Bacterioferritin and a designed minibinder: learning from mutations, step by step

The target is bacterioferritin, a bacterial protein.

Target sequence: MAEKNITRDQLAELLNEDLAREYQAIIAYVVYSQVIKGAEYMSIADQLEQHAHEELEHALTISRQIDYLGHTPTVKAKPVKVSEDAREMLRFDLDNENETVRNYRQRVRQCEALNEFAMAEQIREILVQEQDHQIDLATALGEDVPDVGTAGD

Starting binder design, the first template: SDDSDEDDEDDDEFRYFRRRRNKRFQAFLELLFKLIRNAMSNHGDGDEVKARIMEAAEEFFKDSDEDSFMDEILRVFVEEILDQLSNR

Co-folded model of the target and the binder:
Amino acid sequence: MAEKNITRDQLAELLNEDLAREYQAIIAYVVYSQVIKGAEYMSIADQLEQHAHEELEHALTISRQIDYLGHTPTVKAKPVKVSEDAREMLRFDLDNENETVRNYRQRVRQCEALNEFAMAEQIREILVQEQDHQIDLATALGEDVPDVGTAGD
Amino acid sequence: SDDSDEDDEDDDEFRYFRRRRNKRFQAFLELLFKLIRNAMSNHGDGDEVKARIMEAAEEFFKDSDEDSFMDEILRVFVEEILDQLSNR
């Protein structure tokens, strides 16, 4: 359970983990969108390409916030998993989105506790797109959007 | 781009630079998609395809060398994406 009462330095460190996950998402969406095979996956492949563009936008936003907090944005991505199976690729993407949504919900609370309301607002805007990503991926898998949990909401 | 700290123009200029920077990186990502699709559809020599993608990336980095952080990120993207594609 993430602490709501963290320092600005601790927030920057957590945002850098989030940034590394954004890079992971960009790479995965680029690769999977181009290698996924099957007529039934052509629509989702186009969506994965669009997701990559949106995750790049998120990365730029988060990196600016880290810089604003006086820290250096990371240039390291978290590892991208390898698969040749379309459903497994989509599962990996959905797992990443679920973790991202869970973490960004915590970031909004942490930003607000530090009176960083403008930063919280930008992260809320990212959350809108990440929820759309969850919906797209779950739909392609034939599943309901997972409940990633909400602490106190 | 004036020195006025009290104008709404500072907010507008800030948003303009953010949009321009975002547009440049999005354009690079589109170029990368095009190069990957061309490479995969032609079934060409894998080393030649990698060299072509790296050459395009280096040309982009030359134009954007004022932002060393973003150059490093784009290199990470290219290197990791090419590594993932070479496992096929």

Everything below about structure, contacts and binding is computed by a structural model: likely, but not verified by any measurement.

What happens if the template takes Q26R+L29W+F77H, two mutations in the binder's helix 1 and one in its helix 3?

Result: The triple mutant ranks far lower than the template in predicted binding, so the starting sequence remains the template. Before the change, Q26 hydrogen-bonds to the target's H53, including its backbone, and also touches L56. L29 lies against the target's A52, H53 and L56, while F77 fills a nonpolar area around Y23, I26 and I27. The model cannot place the mutant with confidence, so there are no new contacts to compare. One plausible factor is that histidine is more polar than phenylalanine and suits the greasy surroundings of position 77 less well, but the step does not separate the three mutations.

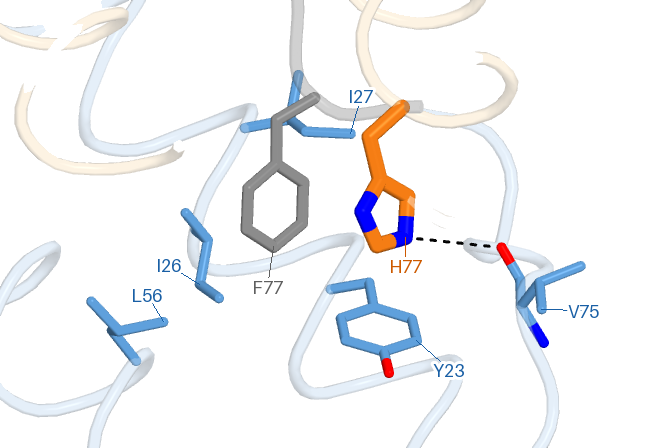
Close-up of F77H with the target's Y23, I26, I27, L56 and V75; the old side chain is gray, the new one orange and the target's residues blue. Each close-up shows one of several predicted models, with close polar atoms joined by dashes; the text counts only contacts that most of the models share.

Can helix 1 of the binder give up two positive charges, through R18N+R37F?

Result: The pair is predicted to be strongly damaging, and the template does not change. In the template, R18 sits near the target's R64, where two positive charges repel, while R37 forms a salt bridge with the target's E49. The mutant has no reliably predicted placement, so its contacts are unknown. The loss of R37's charge, which E49 can no longer pair with, may contribute. Removing the repulsion at position 18 evidently does not rescue the design.

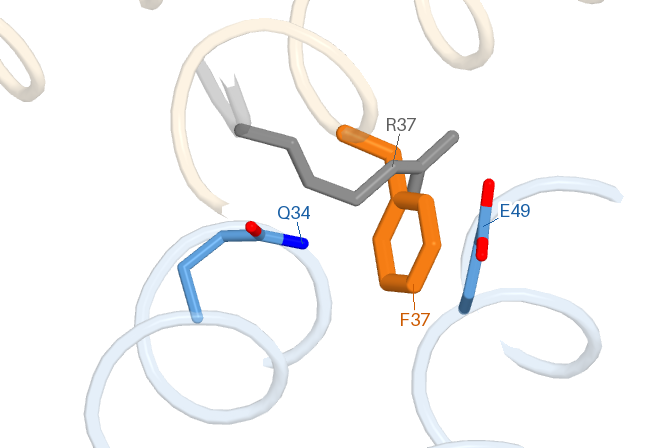
Close-up of R37F with the target's Q34 and E49.

How does helix 3 of the binder respond to V76P+I81E+Q84N?

Result: Predicted binding is greatly reduced, and the template stays as it is. V76 makes only a marginal contact with the target's V75. I81 nestles among the target's I27, V30 and V31, and Q84 rests on V31 and V80 while its side chain hydrogen-bonds to the backbone of V80. No trustworthy arrangement is predicted for the mutant. A likely contributor is the negative charge that I81E brings to a nonpolar patch, although any of the three mutations could matter.

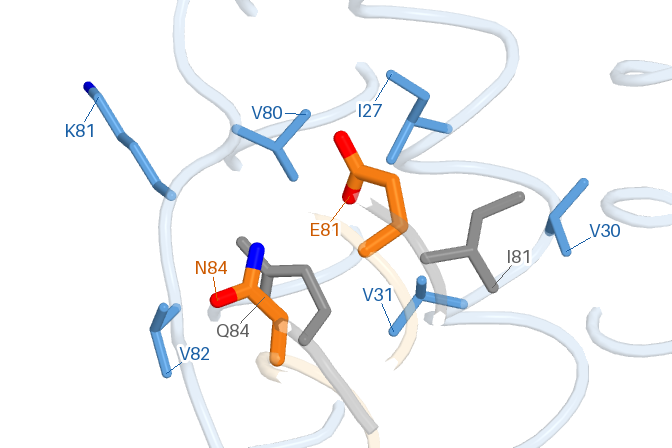
Close-up of I81E and Q84N, laid onto the earlier design's pose, with the target's I27, V30, V31, V80, K81 and V82.

What if two side chains become more hydrophobic, with E30M in helix 1 and M70F in helix 3?

Result: The double mutant falls far behind in the prediction, so the template is kept. E30 begins close to the target's E49, an unfavorable pairing of negative charges, but it also leans on H53. M30 has no lasting contact with the target. F70 still reaches L60, as M70 does. Elsewhere, the binder's N22 loses L60, Q26 loses its hydrogen bond to the backbone of H53, and M40 loses Q34. The weakened polar contacts around H53 may be part of the reason, but they hardly account for so large a drop.

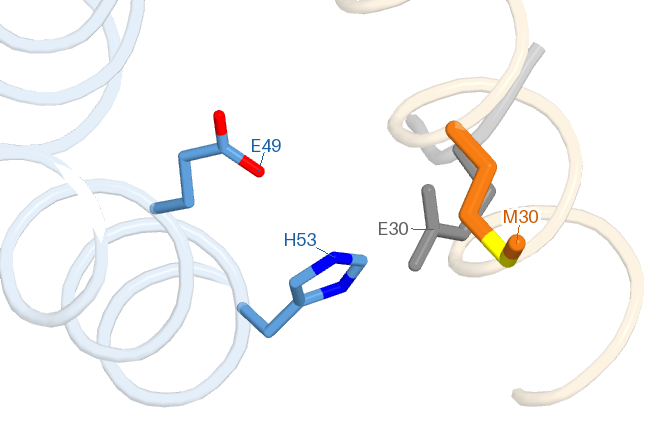
Close-up of E30M with the target's E49 and H53.

What do M54K in helix 2 and V76M+Q84V in helix 3 do together?

Result: This combination comes out ahead in the prediction. All three mutations are carried forward, and the new template contains K54, M76 and V84. Position 54 has no lasting target contact before or after. M76 reaches the target's Y23, V75 and A77, where V76 only grazed V75. V84 gives up the hydrogen bond to V80's backbone but keeps its contacts with V31 and V80. R37 also gains a hydrogen bond to the target's Q34, while M70 loses L60 and I81 loses I27. The wider nonpolar contact at position 76 is a reasonable partial explanation, though the step does not isolate it.

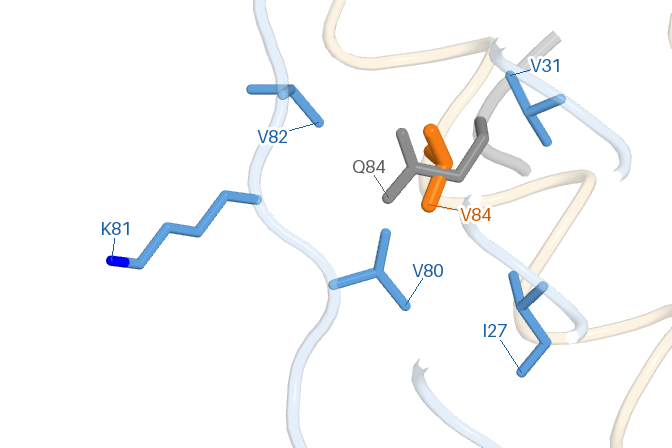
Close-up of Q84V with the target's I27, V31, V80, K81 and V82.

Does the template accept F25W+Q26E, neighboring mutations in helix 1?

Result: Predicted binding is essentially unchanged, and the template is retained without them. W25 covers the same target residues as F25, namely L56 and L60. E26 still touches H53 but now lies near the target's E57, another negative charge. F33 loses its contact with H53. The preserved main contacts, with one large aromatic replacing another, fit the neutral outcome.

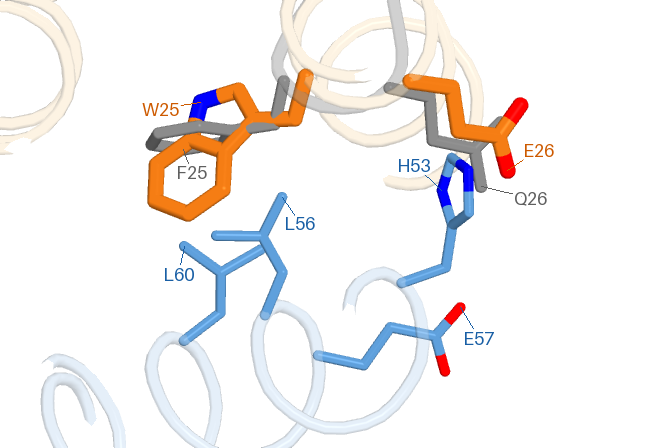
Close-up of Q26E and F25W with the target's H53, L56, E57 and L60.

What follows from F33K in helix 1, M76L in helix 3 and R88H in the binder's C-terminal loop?

Result: The triple mutant ranks lower, and none of it is adopted. F33 touches the target's V30, Q34, E49 and H53; K33 keeps Q34 and gains a salt bridge with E49, but loses V30 and H53. L76 retains Y23, V75 and A77 and adds the target's K76. R88 contacts V35 and E84 and hydrogen-bonds to the backbone of S83, whereas H88 has no lasting target contact. The contacts lost at positions 33 and 88 may outweigh the new salt bridge, but the contributions cannot be divided.

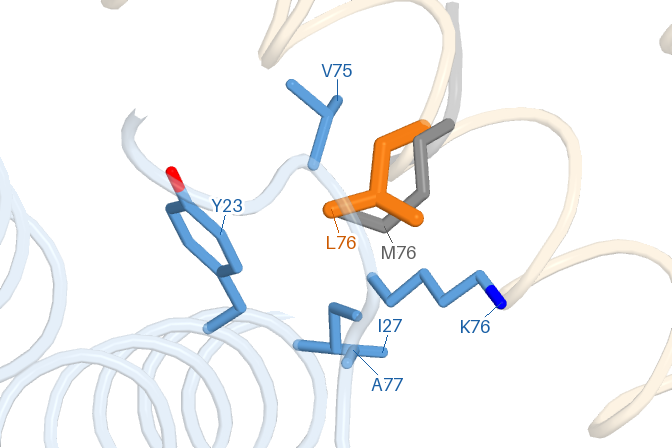
Close-up of M76L with the target's Y23, I27, V75, K76 and A77.

Can extra tyrosines help, in the combination F77Y+N87S+R88Y?

Result: The prediction is a loss, so the template stands. Y77 keeps the target's Y23 and I26, exchanging I27 for L56. S87 still touches V82, as N87 does. Y88 gives up E84 but contacts V31, V35, V82 and S83, and keeps a hydrogen bond to S83's backbone. I81 even regains I27 and V30, while R37 loses its hydrogen bond to Q34. Counting contacts would not foretell this result. Tyrosine's hydroxyl may be less welcome than plain phenylalanine in the nonpolar area at position 77, but that is only a possibility.

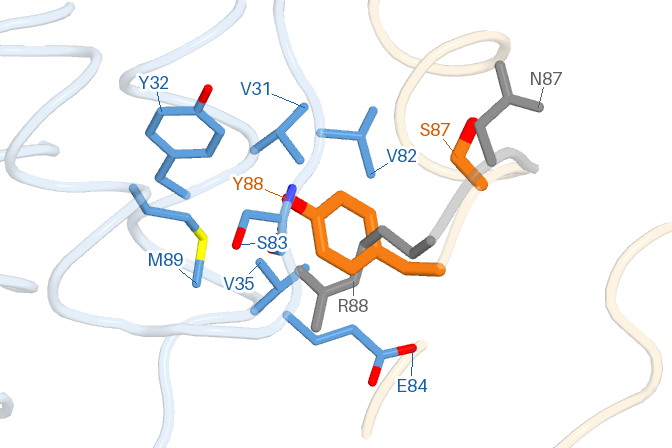
Close-up of R88Y and N87S with the target's V31, Y32, V35, V82, S83, E84 and M89.

How much do three helix 1 positions matter when R18Y+F25S+F33N are made at once?

Result: The three together are predicted to be tolerated, with binding about level, and the template is not replaced. Y18 rests on the target's R64 without the repulsion that R18 has there. S25 only grazes L56, whereas F25 covers both L56 and L60. N33 keeps E49 but loses V30, Q34 and H53. New contacts appear elsewhere: L29 with I26, M70 with L60, and I81 with V30. These may offset the losses, so the neutral result does not show that each mutation is harmless alone.

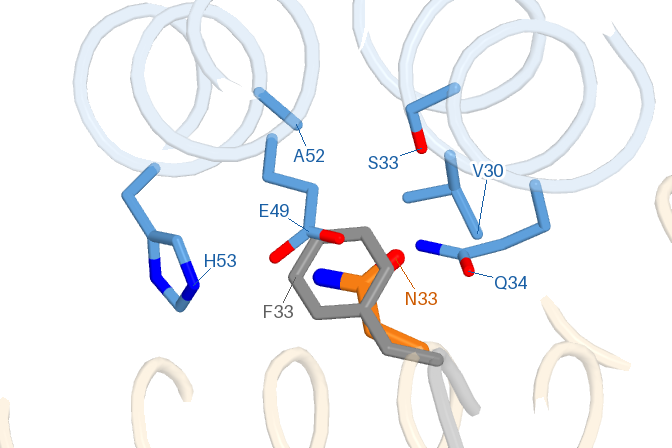
Close-up of F33N with the target's V30, S33, Q34, E49, A52 and H53.

What is the effect of E30K+R37L in helix 1 and V84L in helix 3?

Result: Predicted binding drops sharply, and the template is kept. E30 contacts the target's H53 and hydrogen-bonds to it; K30 has no stable contact. R37 hydrogen-bonds to Q34 and forms a salt bridge with E49, and L37 has neither. L84, by contrast, keeps V31 and V80 and adds V82. F25 and L29 also lose some of their contacts. The loss of polar and charged partners in helix 1 fits the decline, but the mutations are not tested apart.

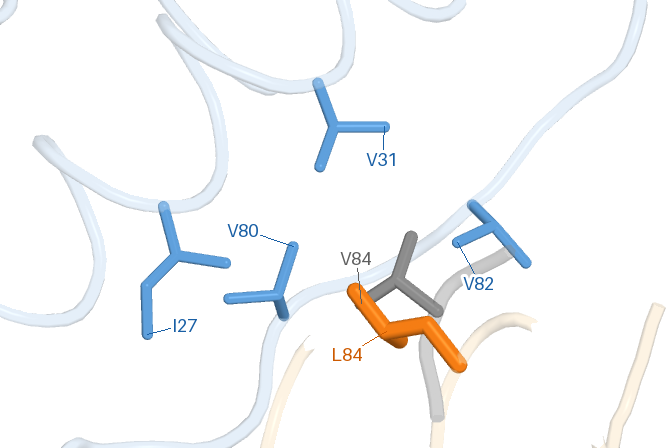
Close-up of V84L with the target's I27, V31, V80 and V82.

Would more flexible or greasier side chains suit helix 1, as in R18L+I36M?

Result: The pair comes out behind in the prediction, leaving the template unchanged. L18 lies against the target's R64 and removes the repulsion between arginines. M36 keeps Q34 and adds V31. The binder's F14 also gains R64, while N87 loses V82. Those contacts look as good as the old ones or better, so they do not explain the loss.

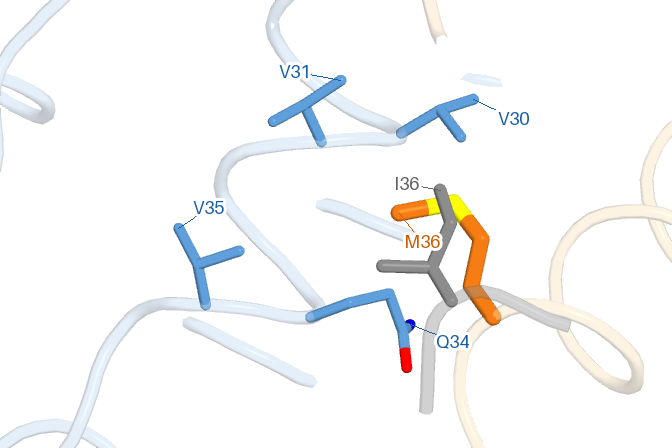
Close-up of I36M with the target's V30, V31, Q34 and V35.

What if two nonpolar side chains in helix 3 become smaller, through F77L+I81V?

Result: The pair is predicted to be advantageous. Both mutations are carried forward, so the template now has L77 and V81 alongside K54, M76 and V84. L77 keeps the target's I26 and I27 but releases Y23, and V81 keeps I81's contact with V31. Other contacts thin out: E30 no longer leans on H53, I73 loses V75, and M76 loses A77. The contact list does not explain the gain. It shows only that smaller side chains can serve here while staying nonpolar.

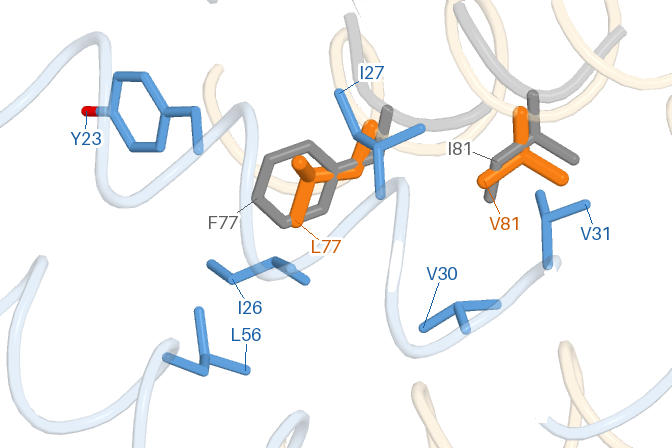
Close-up of F77L and I81V with the target's Y23, I26, I27, V30, V31 and L56.

Does the template notice D10S+I36V, both in helix 1?

Result: Predicted binding stays about the same, and neither mutation is adopted. Position 10 has no lasting target contact with either residue. V36 keeps the target's Q34 but loses V30, and E30 loses its hydrogen bond to H53. Valine is a little smaller than isoleucine but equally nonpolar, which may be why the change is tolerated.

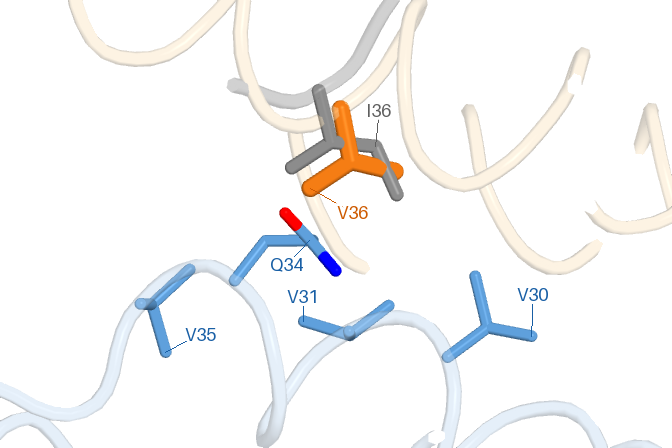
Close-up of I36V with the target's V30, V31, Q34 and V35.

What do two conservative-looking mutations do, L32F in helix 1 and E72D in helix 3?

Result: The double mutant is predicted to bind less well, and the template holds. L32 touches the target's V30, but F32 has no steady contact. E72 rests on V75, which D72 only skims. Q26 gains hydrogen bonds to H53, including its backbone, yet the ranking still falls. Aspartate is shorter than glutamate, which fits the weaker contact at position 72, but the share of each mutation in the loss is unknown.

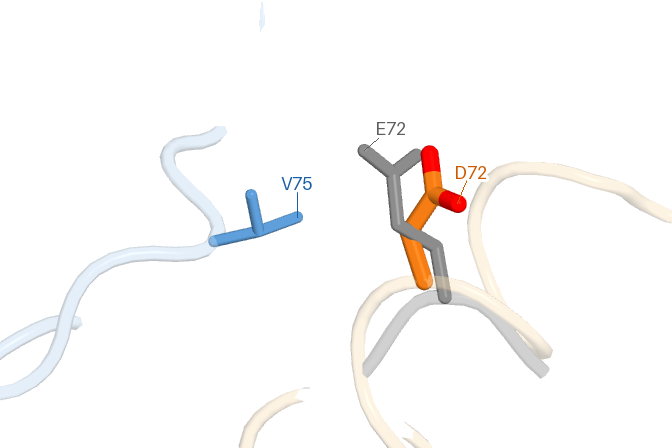
Close-up of E72D with the target's V75.

How does I36V fare when its partner is Q26K, also in helix 1?

Result: The prediction shows no clear change, so the template is kept as it is. K26 makes only a slight contact with the target's H53, where Q26 has a firmer one. V36 again keeps Q34 and loses V30, and E30 again loses its hydrogen bond to H53. In return, the binder's R21 forms a salt bridge with E57 and touches L60, and L74 reaches L56. These opposite charges may help balance the losses.

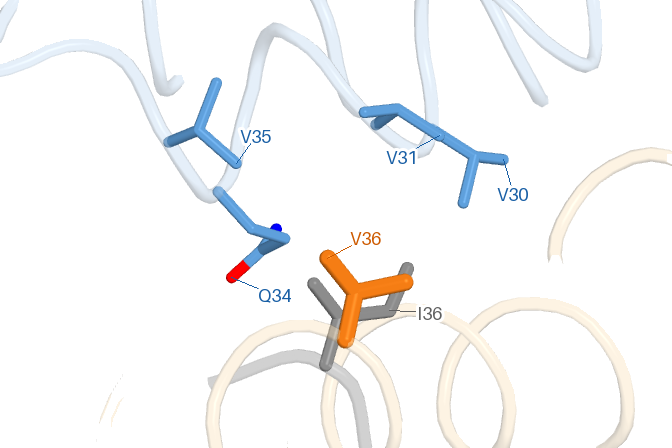
Close-up of I36V with the target's V30, V31, Q34 and V35.

The best design overall is therefore the starting sequence with M54K+V76M+F77L+I81V+Q84V, and it is predicted to rank far above the start: SDDSDEDDEDDDEFRYFRRRRNKRFQAFLELLFKLIRNAMSNHGDGDEVKARIKEAAEEFFKDSDEDSFMDEILRMLVEEVLDVLSNR

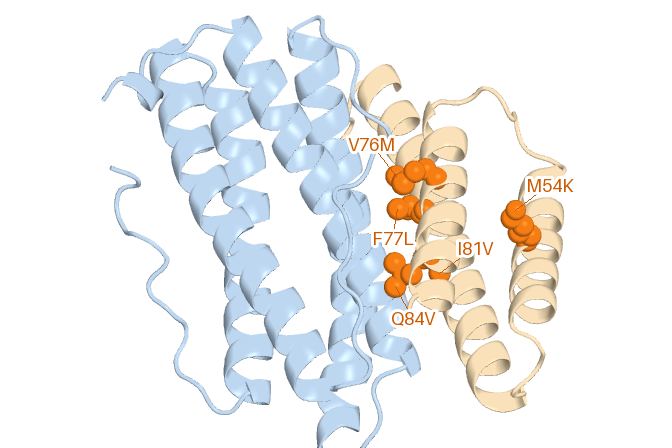
The whole final complex, with the target in pale blue, the binder in pale orange and the side chains that differ from the start as orange spheres.

What does this target want from a binder? The predictions favor a nonpolar face on helix 3. Positions 77, 81 and 84 meet the target's I26, I27, V31 and V80, and the best design uses leucine, valine and valine there. Medium-sized nonpolar side chains seem enough; the larger V84L appears only in a step that fares much worse, despite an added contact. At position 76, methionine reaches Y23 and V75. The steps that put histidine or tyrosine at 77, glutamate at 81 or asparagine at 84 all lose, so polar or charged groups are a risk on this face. Proline at 76 is also best avoided, since it generally disrupts a helix.

Helix 1 wants a mixture. L29, L32, F33 and I36 supply nonpolar contact near the target's V30, A52 and L56, and I36V is tolerated in both of its steps. Position 25 accepts tryptophan, and even serine in one combination. Position 33 is also forgiving: asparagine is tolerated in company, while lysine appears in a losing step. Keeping R37 near Q34 and E49, and E30 near H53, is the safer choice, because every step that replaces either one shows a large predicted loss. Position 26 tolerates glutamate or lysine in some combinations.

Other lessons are weaker. Relieving the repulsion between R18 and the target's R64 brings no predicted gain in any step. Replacing R88 accompanies a loss both times, so keeping it is prudent. Most mutations arrive in groups, so these are preferences to test one at a time, and a longer contact list alone is a poor guide to predicted binding.